Reading the interface of a minibinder and an acetyltransferase domain

An aspartate in one of the target's loops sat at the start of the binder's third helix, accepting hydrogen bonds from its exposed backbone. The target was an N-acetyltransferase domain-containing protein, and the site combined hydrophobic side chains with charged and polar loops. The binder was a helical design of 75 residues.

Target sequence: MVVALQRVPESEKEILRNLYALYLHDLSKFTANIKIGADGFFEYEDLHMLWKNDGITPYFIKMNHSIVGFLLLLERPFLKKENDFGINDIFILNQYKGKGIGKQVIENLLEEKRGQYFVIELIKNVPAVTFWKKVYRELNIKFDERKQIIDDEECLVQTFKI

Starting binder: SEELRKLLEAIEGAENLEEVREIESALLRVVRKEKGNSIFLRIAYFAIITISDEDMLPEFVEEVKEIIESAIEEE

Backbone model:
Amino acid sequence: MVVALQRVPESEKEILRNLYALYLHDLSKFTANIKIGADGFFEYEDLHMLWKNDGITPYFIKMNHSIVGFLLLLERPFLKKENDFGINDIFILNQYKGKGIGKQVIENLLEEKRGQYFVIELIKNVPAVTFWKKVYRELNIKFDERKQIIDDEECLVQTFKI
Amino acid sequence: SEELRKLLEAIEGAENLEEVREIESALLRVVRKEKGNSIFLRIAYFAIITISDEDMLPEFVEEVKEIIESAIEEE
Repeated sequence: MVVALQRVPESEKEILRNLYALYLHDLSKFTANIKIGADGFFEYEDLHMLWKNDGITPYFIKMNHSIVGFLLLLERPFLKKENDFGINDIFILNQYKGKGIGKQVIENLLEEKRGQYFVIELIKNVPAVTFWKKVYRELNIKFDERKQIIDDEECLVQTFKI
Repeated sequence: SEELRKLLEAIEGAENLEEVREIESALLRVVRKEKGNSIFLRIAYFAIITISDEDMLPEFVEEVKEIIESAIEEE
């Protein structure tokens, strides 16, 4: 099983847009702040901004050359203070969940990109909270955690150093 | 409108993250109306403001100003 991150070129933006539609629909279970657009799509209208800013990097997650999800990484020079990286989004297609792909992707990323990380999770998104706690435990990562209200939603803000 | 003009003045005068956080709900309402879901403002910049990356404030203010100014001009 080969799990890899591949940068999403702007020419494949529409593939990423389709994956974000699935992800945003899933997230809408946990917050009213994500609404379907007037045209009937869950989408970011400004998705092109991911290619307009150095330090914002979308990746496809691939398994044996097939796209199985995506990851959005924030890094320098977009980040400017103590955090070197932020894992903004990680999404695995339902057919590929429960196979250890998400953990393997994170492990590979952390081995290659050393530094201080932040992750923010909606508290109501129990699957995401459970995923990250399992990752921290299995990789022996010490992390700091605080609760914070963001956009009227309770979130966990987690930081760790690799 | 008068509400949009007040919001524009508030963001233009913001000197720190706390002042931005005080008007956050109103800013998000305008952004949702004008741009729908915005990855640049909603996830990337608001996440940064949450972790207190204050050096992002000028870029955030400029982007939000353009959105509010556009909303005012649409009448």

All structures and outcomes here were computed, with predicted complexes judged at their interface, and nothing was measured. Each trial made one substitution in the binder and was compared with the best design up to that point, called the reference.

1. The first trial put aspartate in place of Glu59, a residue of the binder's fourth helix that formed a salt bridge with the target's Lys80. This left the predicted hold on the target tighter, and the variant became the reference. The shorter acid paired with the neighbouring Lys81, and the pose shifted. The binder's Arg29 gained a salt bridge with the target's Asp152 and its Ile39 reached the target's Leu72, while its Glu24 and Thr50 gave up contacts. With so much moving, the gain may have owed as much to the new seating as to the new ion pair.

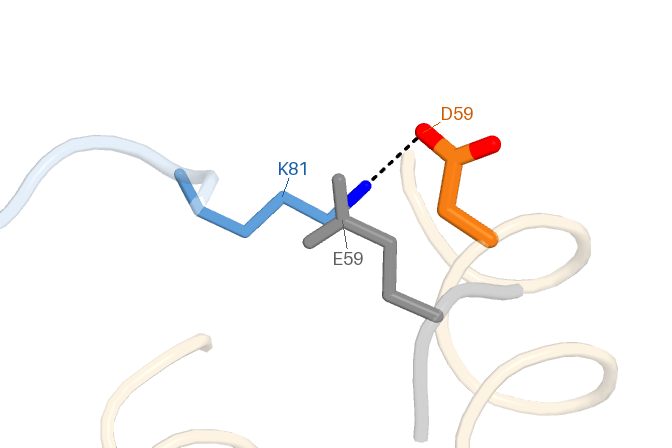
Aspartate in place of Glu59 beside the target's Lys81, with the old binder laid onto the new pose, the old side chain gray, the new one orange and the target blue. Throughout, dashed lines are the polar contacts of just the one model drawn; the text counts only contacts that most of the models share.

2. Lysine was put in place of Ala47, in the third helix, where the methyl group only grazed the target's Phe78, Leu79 and Phe118. This variant was predicted to bind far more tightly and became the reference, carrying Asp59 with it. The lysine lay against Phe78 and Leu79 and hydrogen-bonded to the backbone of Phe78. Elsewhere, the binder's Ile51 came to rest on the target's Lys80. Both parts of lysine probably mattered, the methylenes covering hydrophobic surface that alanine had left open and the amine finding a carbonyl.

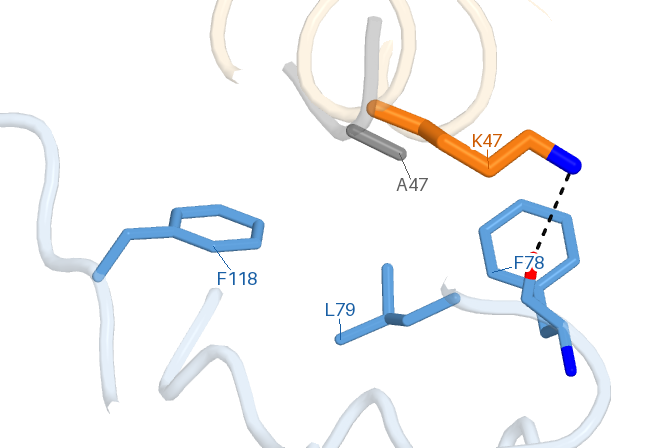
Lysine in place of Ala47, with the target's Phe78, Leu79 and Phe118.

3. Leucine went in place of Glu34, a second-helix residue with no consistent target contact. In this variant the modelled hold was much weaker, and the reference was kept. Leucine found no partner either, yet the binder's Thr50 lost its hydrogen bond to the target's Asn83, and its Ile51 left the target's Lys80. Nothing local explained so large a loss, though an indirect effect on the binder's shape or seating was possible.

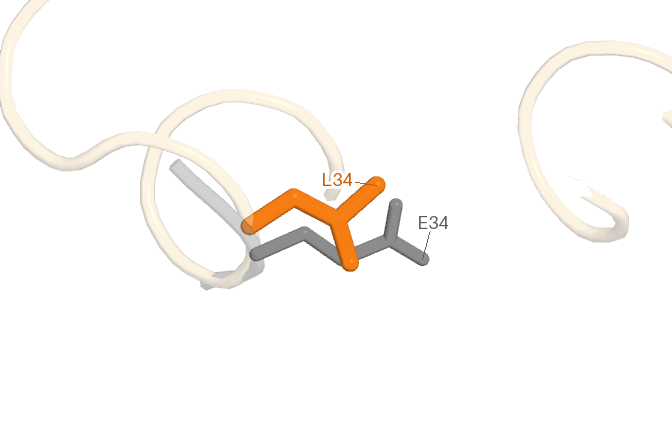
Leucine in place of Glu34, with no target residue near enough to draw.

4. Next came alanine in place of Asn37, in the loop leading into the third helix. The asparagine hydrogen-bonded to the backbone of the target's Lys35 and Glu43, lay against Tyr44, and made a backbone-to-backbone bond with Glu45. The substitution left the predicted hold far looser and was dropped. Alanine kept only the contact with Tyr44, and other contacts rearranged as far away as the binder's Ser52. The amide had probably pinned this loop to the target's main chain, which a methyl group could not do.

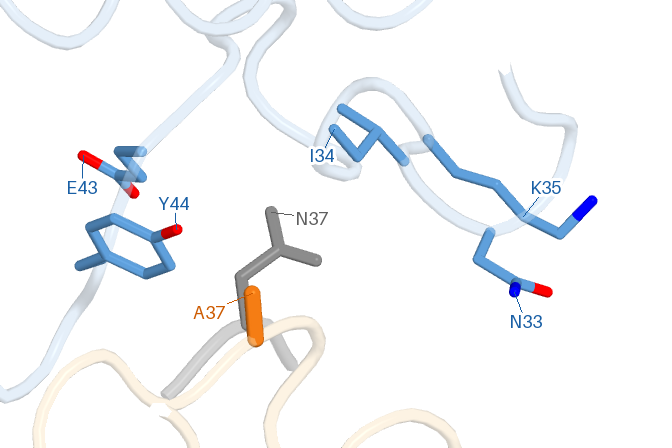
Alanine in place of Asn37, with the target's Asn33, Ile34, Lys35, Glu43 and Tyr44.

5. Leucine was tried in place of Ile39, at the start of the third helix. The isoleucine nestled among the target's Tyr44, Asp46, Leu50 and Leu72, with a backbone hydrogen bond to Asp46. The variant was expected to bind about as well as the reference, which stood. Leucine kept the hydrogen bond and most of the packing, trading side-chain contact with Asp46 for Tyr20. The pocket seemed indifferent to where a hydrocarbon of this size branched.

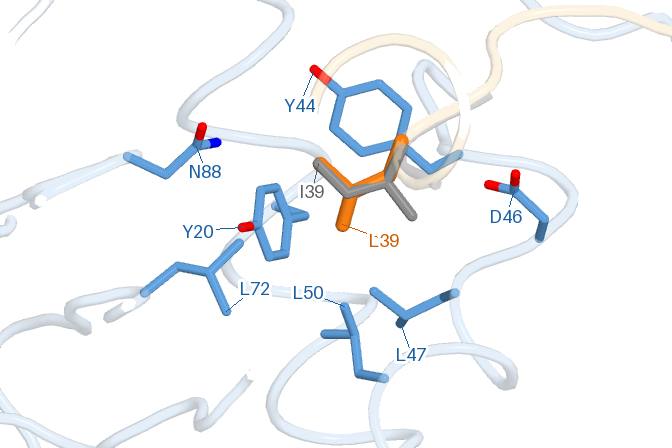
Leucine in place of Ile39, among target residues including Tyr20, Tyr44, Asp46, Leu50 and Leu72.

6. Lysine went in place of Arg21, which lay in the second helix without a persistent target partner. The computed hold was essentially unchanged, and arginine was kept. Lysine also stayed clear of the target and preserved the charge, so there was little reason for a difference. The contact between the binder's Ile51 and the target's Lys80 disappeared here too, which suggested that its loss alone could not explain a weaker prediction.

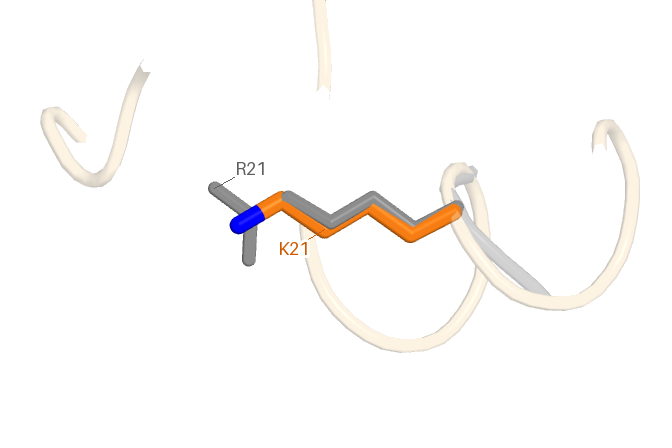
Lysine in place of Arg21, with no target residue within drawing range.

7. Lysine was put in place of Tyr45, a third-helix residue resting on the target's Ile150. This left the predicted hold looser, and the reference stayed. Lysine still reached Ile150, but the binder's Leu28 came away from the adjacent Asp151, and packing against the target's Lys80 and Lys81 thinned. A flexible, charged chain was probably a poorer cover for isoleucine than a broad ring.

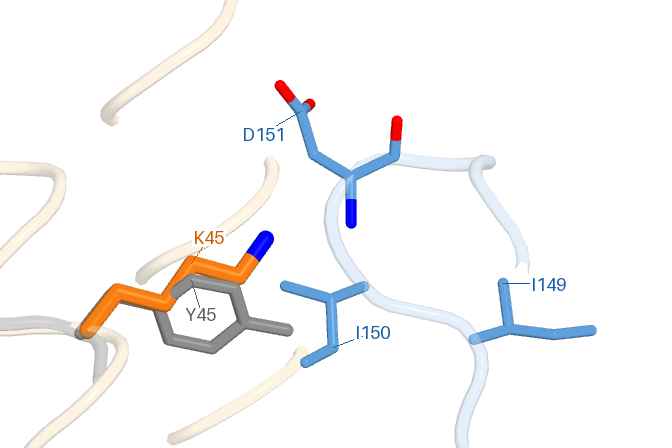
Lysine in place of Tyr45, with the target's Ile149, Ile150 and Asp151.

8. One turn along, arginine went in place of Ile49, which sat against the target's Ile120 and Ile150 and made a backbone hydrogen bond to Arg146. The variant was predicted to bind much more loosely and was set aside. Arginine kept that bond and touched Gln148 and Ile150, but lost Ile120. The likely cost was giving up a compact hydrophobic fit while bringing a positive charge, with no salt bridge, into the neighbourhood of Arg146.

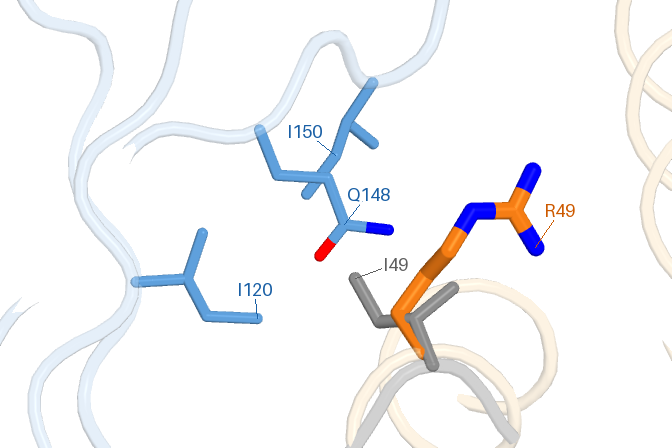
Arginine in place of Ile49, with the target's Ile120, Gln148 and Ile150.

9. Leucine was tried in place of Ile43, in the middle of the third helix, facing the target's Ile56, Leu74 and Phe78. The modelled hold was much the same, so isoleucine stayed. Leucine kept those partners and added Leu72 and Asn88. Touching more residues brought no evident gain, presumably because both isomers buried a similar amount of hydrophobic surface.

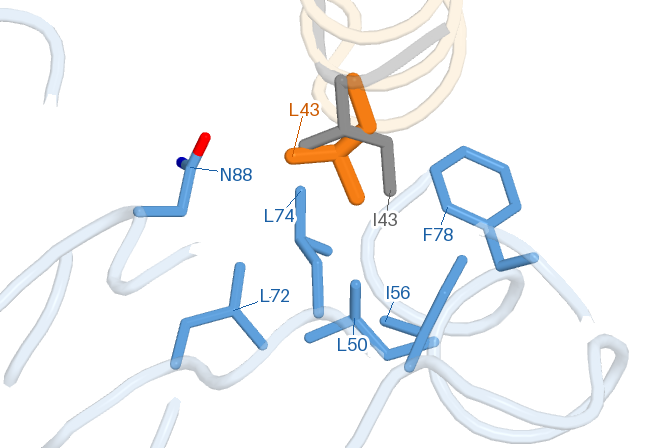
Leucine in place of Ile43, among target residues including Ile56, Leu72, Leu74, Phe78 and Asn88.

10. Isoleucine went in place of Asn37, the loop residue that lay on the target's Tyr44 and bonded to the backbone of Lys35, Glu43 and Glu45. The substitution left the predicted hold far looser and was not kept. No reliable pose emerged, so no new contacts could be read. Like alanine, isoleucine had no side-chain hydrogen bonds to offer, and its branched bulk may also have crowded the loop.

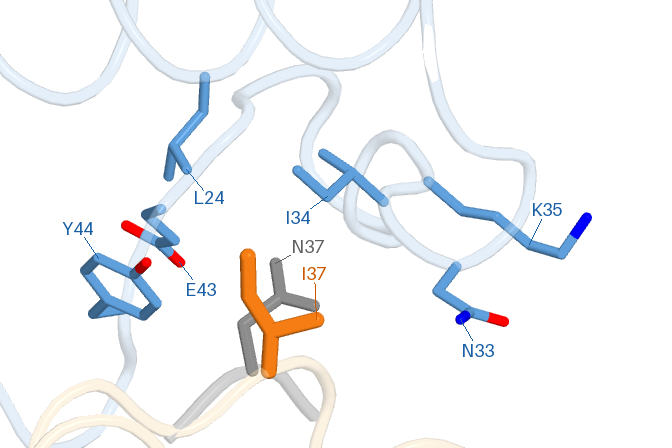
Isoleucine in place of Asn37, with target residues including Ile34, Lys35, Glu43 and Tyr44.

11. Tyrosine was put in place of Ile43, against the target's Ile56, Leu74 and Phe78. This variant was expected to bind far more loosely, and the reference remained. The complex could not be placed with confidence, so the reason was uncertain. Since leucine had been tolerated, the simplest reading was that the pocket lacked room for a rigid ring, or a partner for its hydroxyl.

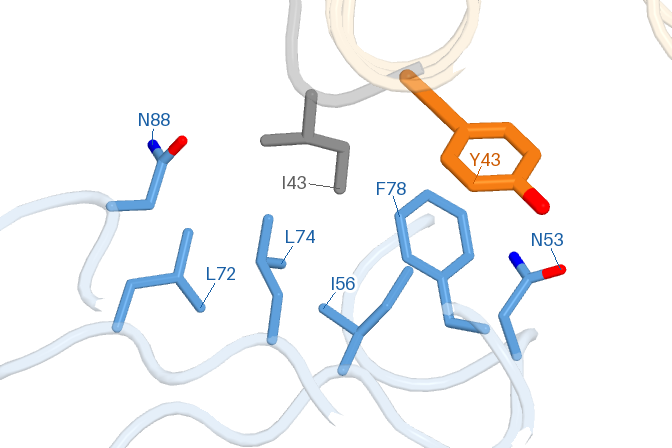
Tyrosine in place of Ile43, with the variant laid onto the earlier design's pose and target residues including Ile56, Leu74 and Phe78.

12. Alanine went in place of Glu73, near the end of the fourth helix and without lasting contact with the target. The computed hold was about the same, and glutamate was retained. Alanine made no contact either, as might be expected of a helix-friendly residue away from the interface.

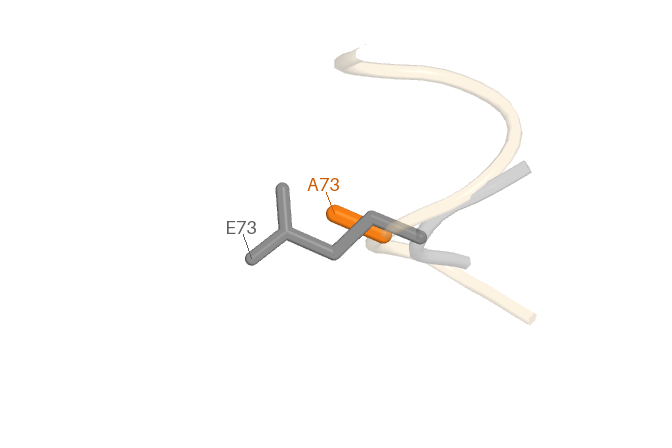
Alanine in place of Glu73, with no target residue close enough to show.

13. Arginine was tried in place of Thr50, at the end of the third helix. The threonine hydrogen-bonded to the target's Asn83 through both side chain and backbone, and leaned on Phe118. The change left the predicted hold far looser and was discarded. Arginine lost those contacts, touched the target's Val157 and came close to its Arg146, while the binder's Phe40 parted from the target's Asn53 and Ile56. Charge repulsion and the missing hydrogen bonds probably outweighed a regained salt bridge between the binder's Asp59 and the target's Lys81.

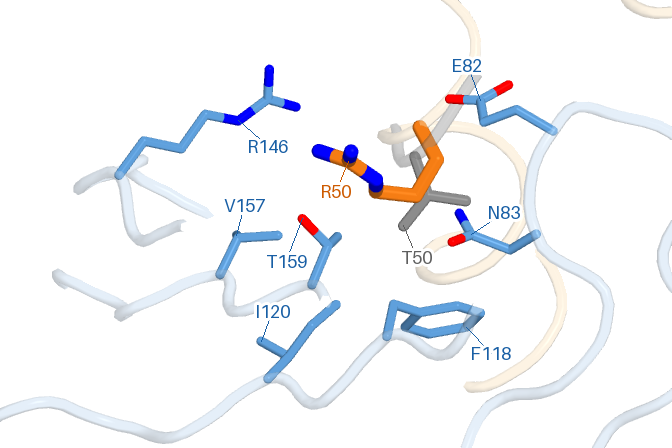
Arginine in place of Thr50, with target residues including Asn83, Phe118, Arg146 and Val157.

14. Histidine went in place of Arg32, in the second helix. The arginine lay on the target's Asn33, hydrogen-bonded to its backbone and formed a salt bridge with Asp151. The variant was predicted to bind much more loosely, so arginine stayed. Histidine preserved the contacts with Asn33 but not the salt bridge, presumably being too short and mostly uncharged. That ion pair appeared to be the important loss, and new hydrogen bonds from the binder's Ser52 to the target's Glu82 did not make up for it.

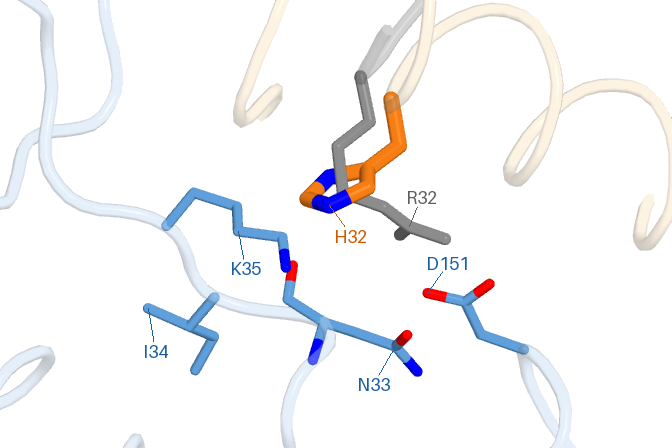
Histidine in place of Arg32, with the target's Asn33, Ile34, Lys35 and Asp151.

15. Threonine was put in place of Ile39, in the pocket formed by the target's Tyr44, Asp46, Leu50 and Leu72. The modelled hold was weaker, and the reference was kept. Threonine retained the backbone bond to Asp46 and most neighbours but fell short of Leu72. Isoleucine and leucine had both reached it, so the smaller, more polar side chain probably underfilled the pocket.

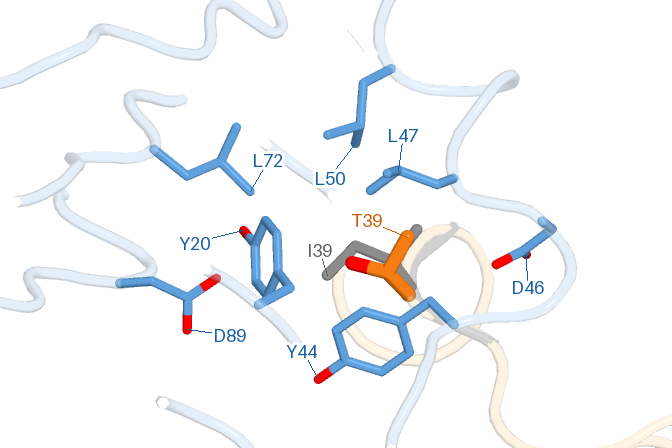
Threonine in place of Ile39, among target residues including Tyr44, Asp46, Leu50 and Leu72.

16. Tyrosine went in place of Ser52, in the loop after the third helix, where serine only brushed the target's Glu82. This left the predicted hold about as it was, and serine remained. The ring skimmed the target's Arg146 and Gln148 without settling on either, which suggested a rim position with room to spare.

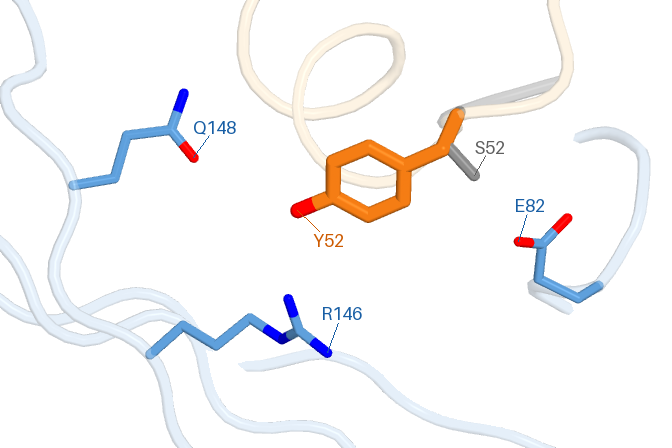
Tyrosine in place of Ser52, with the target's Glu82, Arg146 and Gln148.

The best design overall was that of trial 2, with aspartate in place of Glu59 and lysine in place of Ala47. It had a confidently modelled interface and was predicted to bind far more tightly than the starting binder, although its Asp59 no longer made a steady target contact.

Final binder: SEELRKLLEAIEGAENLEEVREIESALLRVVRKEKGNSIFLRIAYFKIITISDEDMLPDFVEEVKEIIESAIEEE

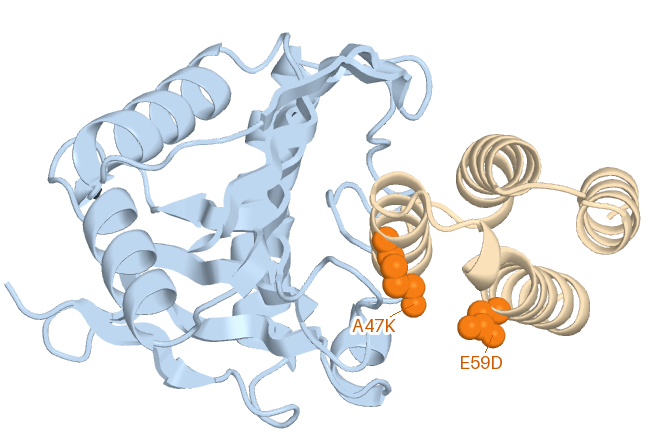
The whole final complex, with the target pale blue, the binder pale orange and the side chains that differ from the start as orange spheres.

What the predictions favored was a hydrophobic third helix held by specific polar contacts at both ends. Binder positions 39 and 43 suited isoleucine or leucine, position 45 preferred tyrosine to lysine, and position 49 preferred isoleucine to arginine. Phe40 and Phe46 of the binder also packed into the site but were never varied. Lysine at 47 gave the largest predicted gain, lying along the target's Phe78 and Leu79 and bonding to the backbone. The favored polar anchors were the binder's Asn37 on the target's main chain, its Arg32 on the target's Asp151 and its Thr50 on the target's Asn83, with the start of the third helix seated on the target's Asp46. Aspartate was preferred to glutamate at 59, perhaps indirectly.

The predictions argued against nonpolar residues at binder position 37, a small polar one at 39, a large ring at 43, loss of the long cation at 32, and arginine at 49 or 50, near the target's Arg146. Positions 21, 52 and 73 tolerated the substitutions tried, but leucine at 34 showed that even a position out of contact could carry a large predicted cost.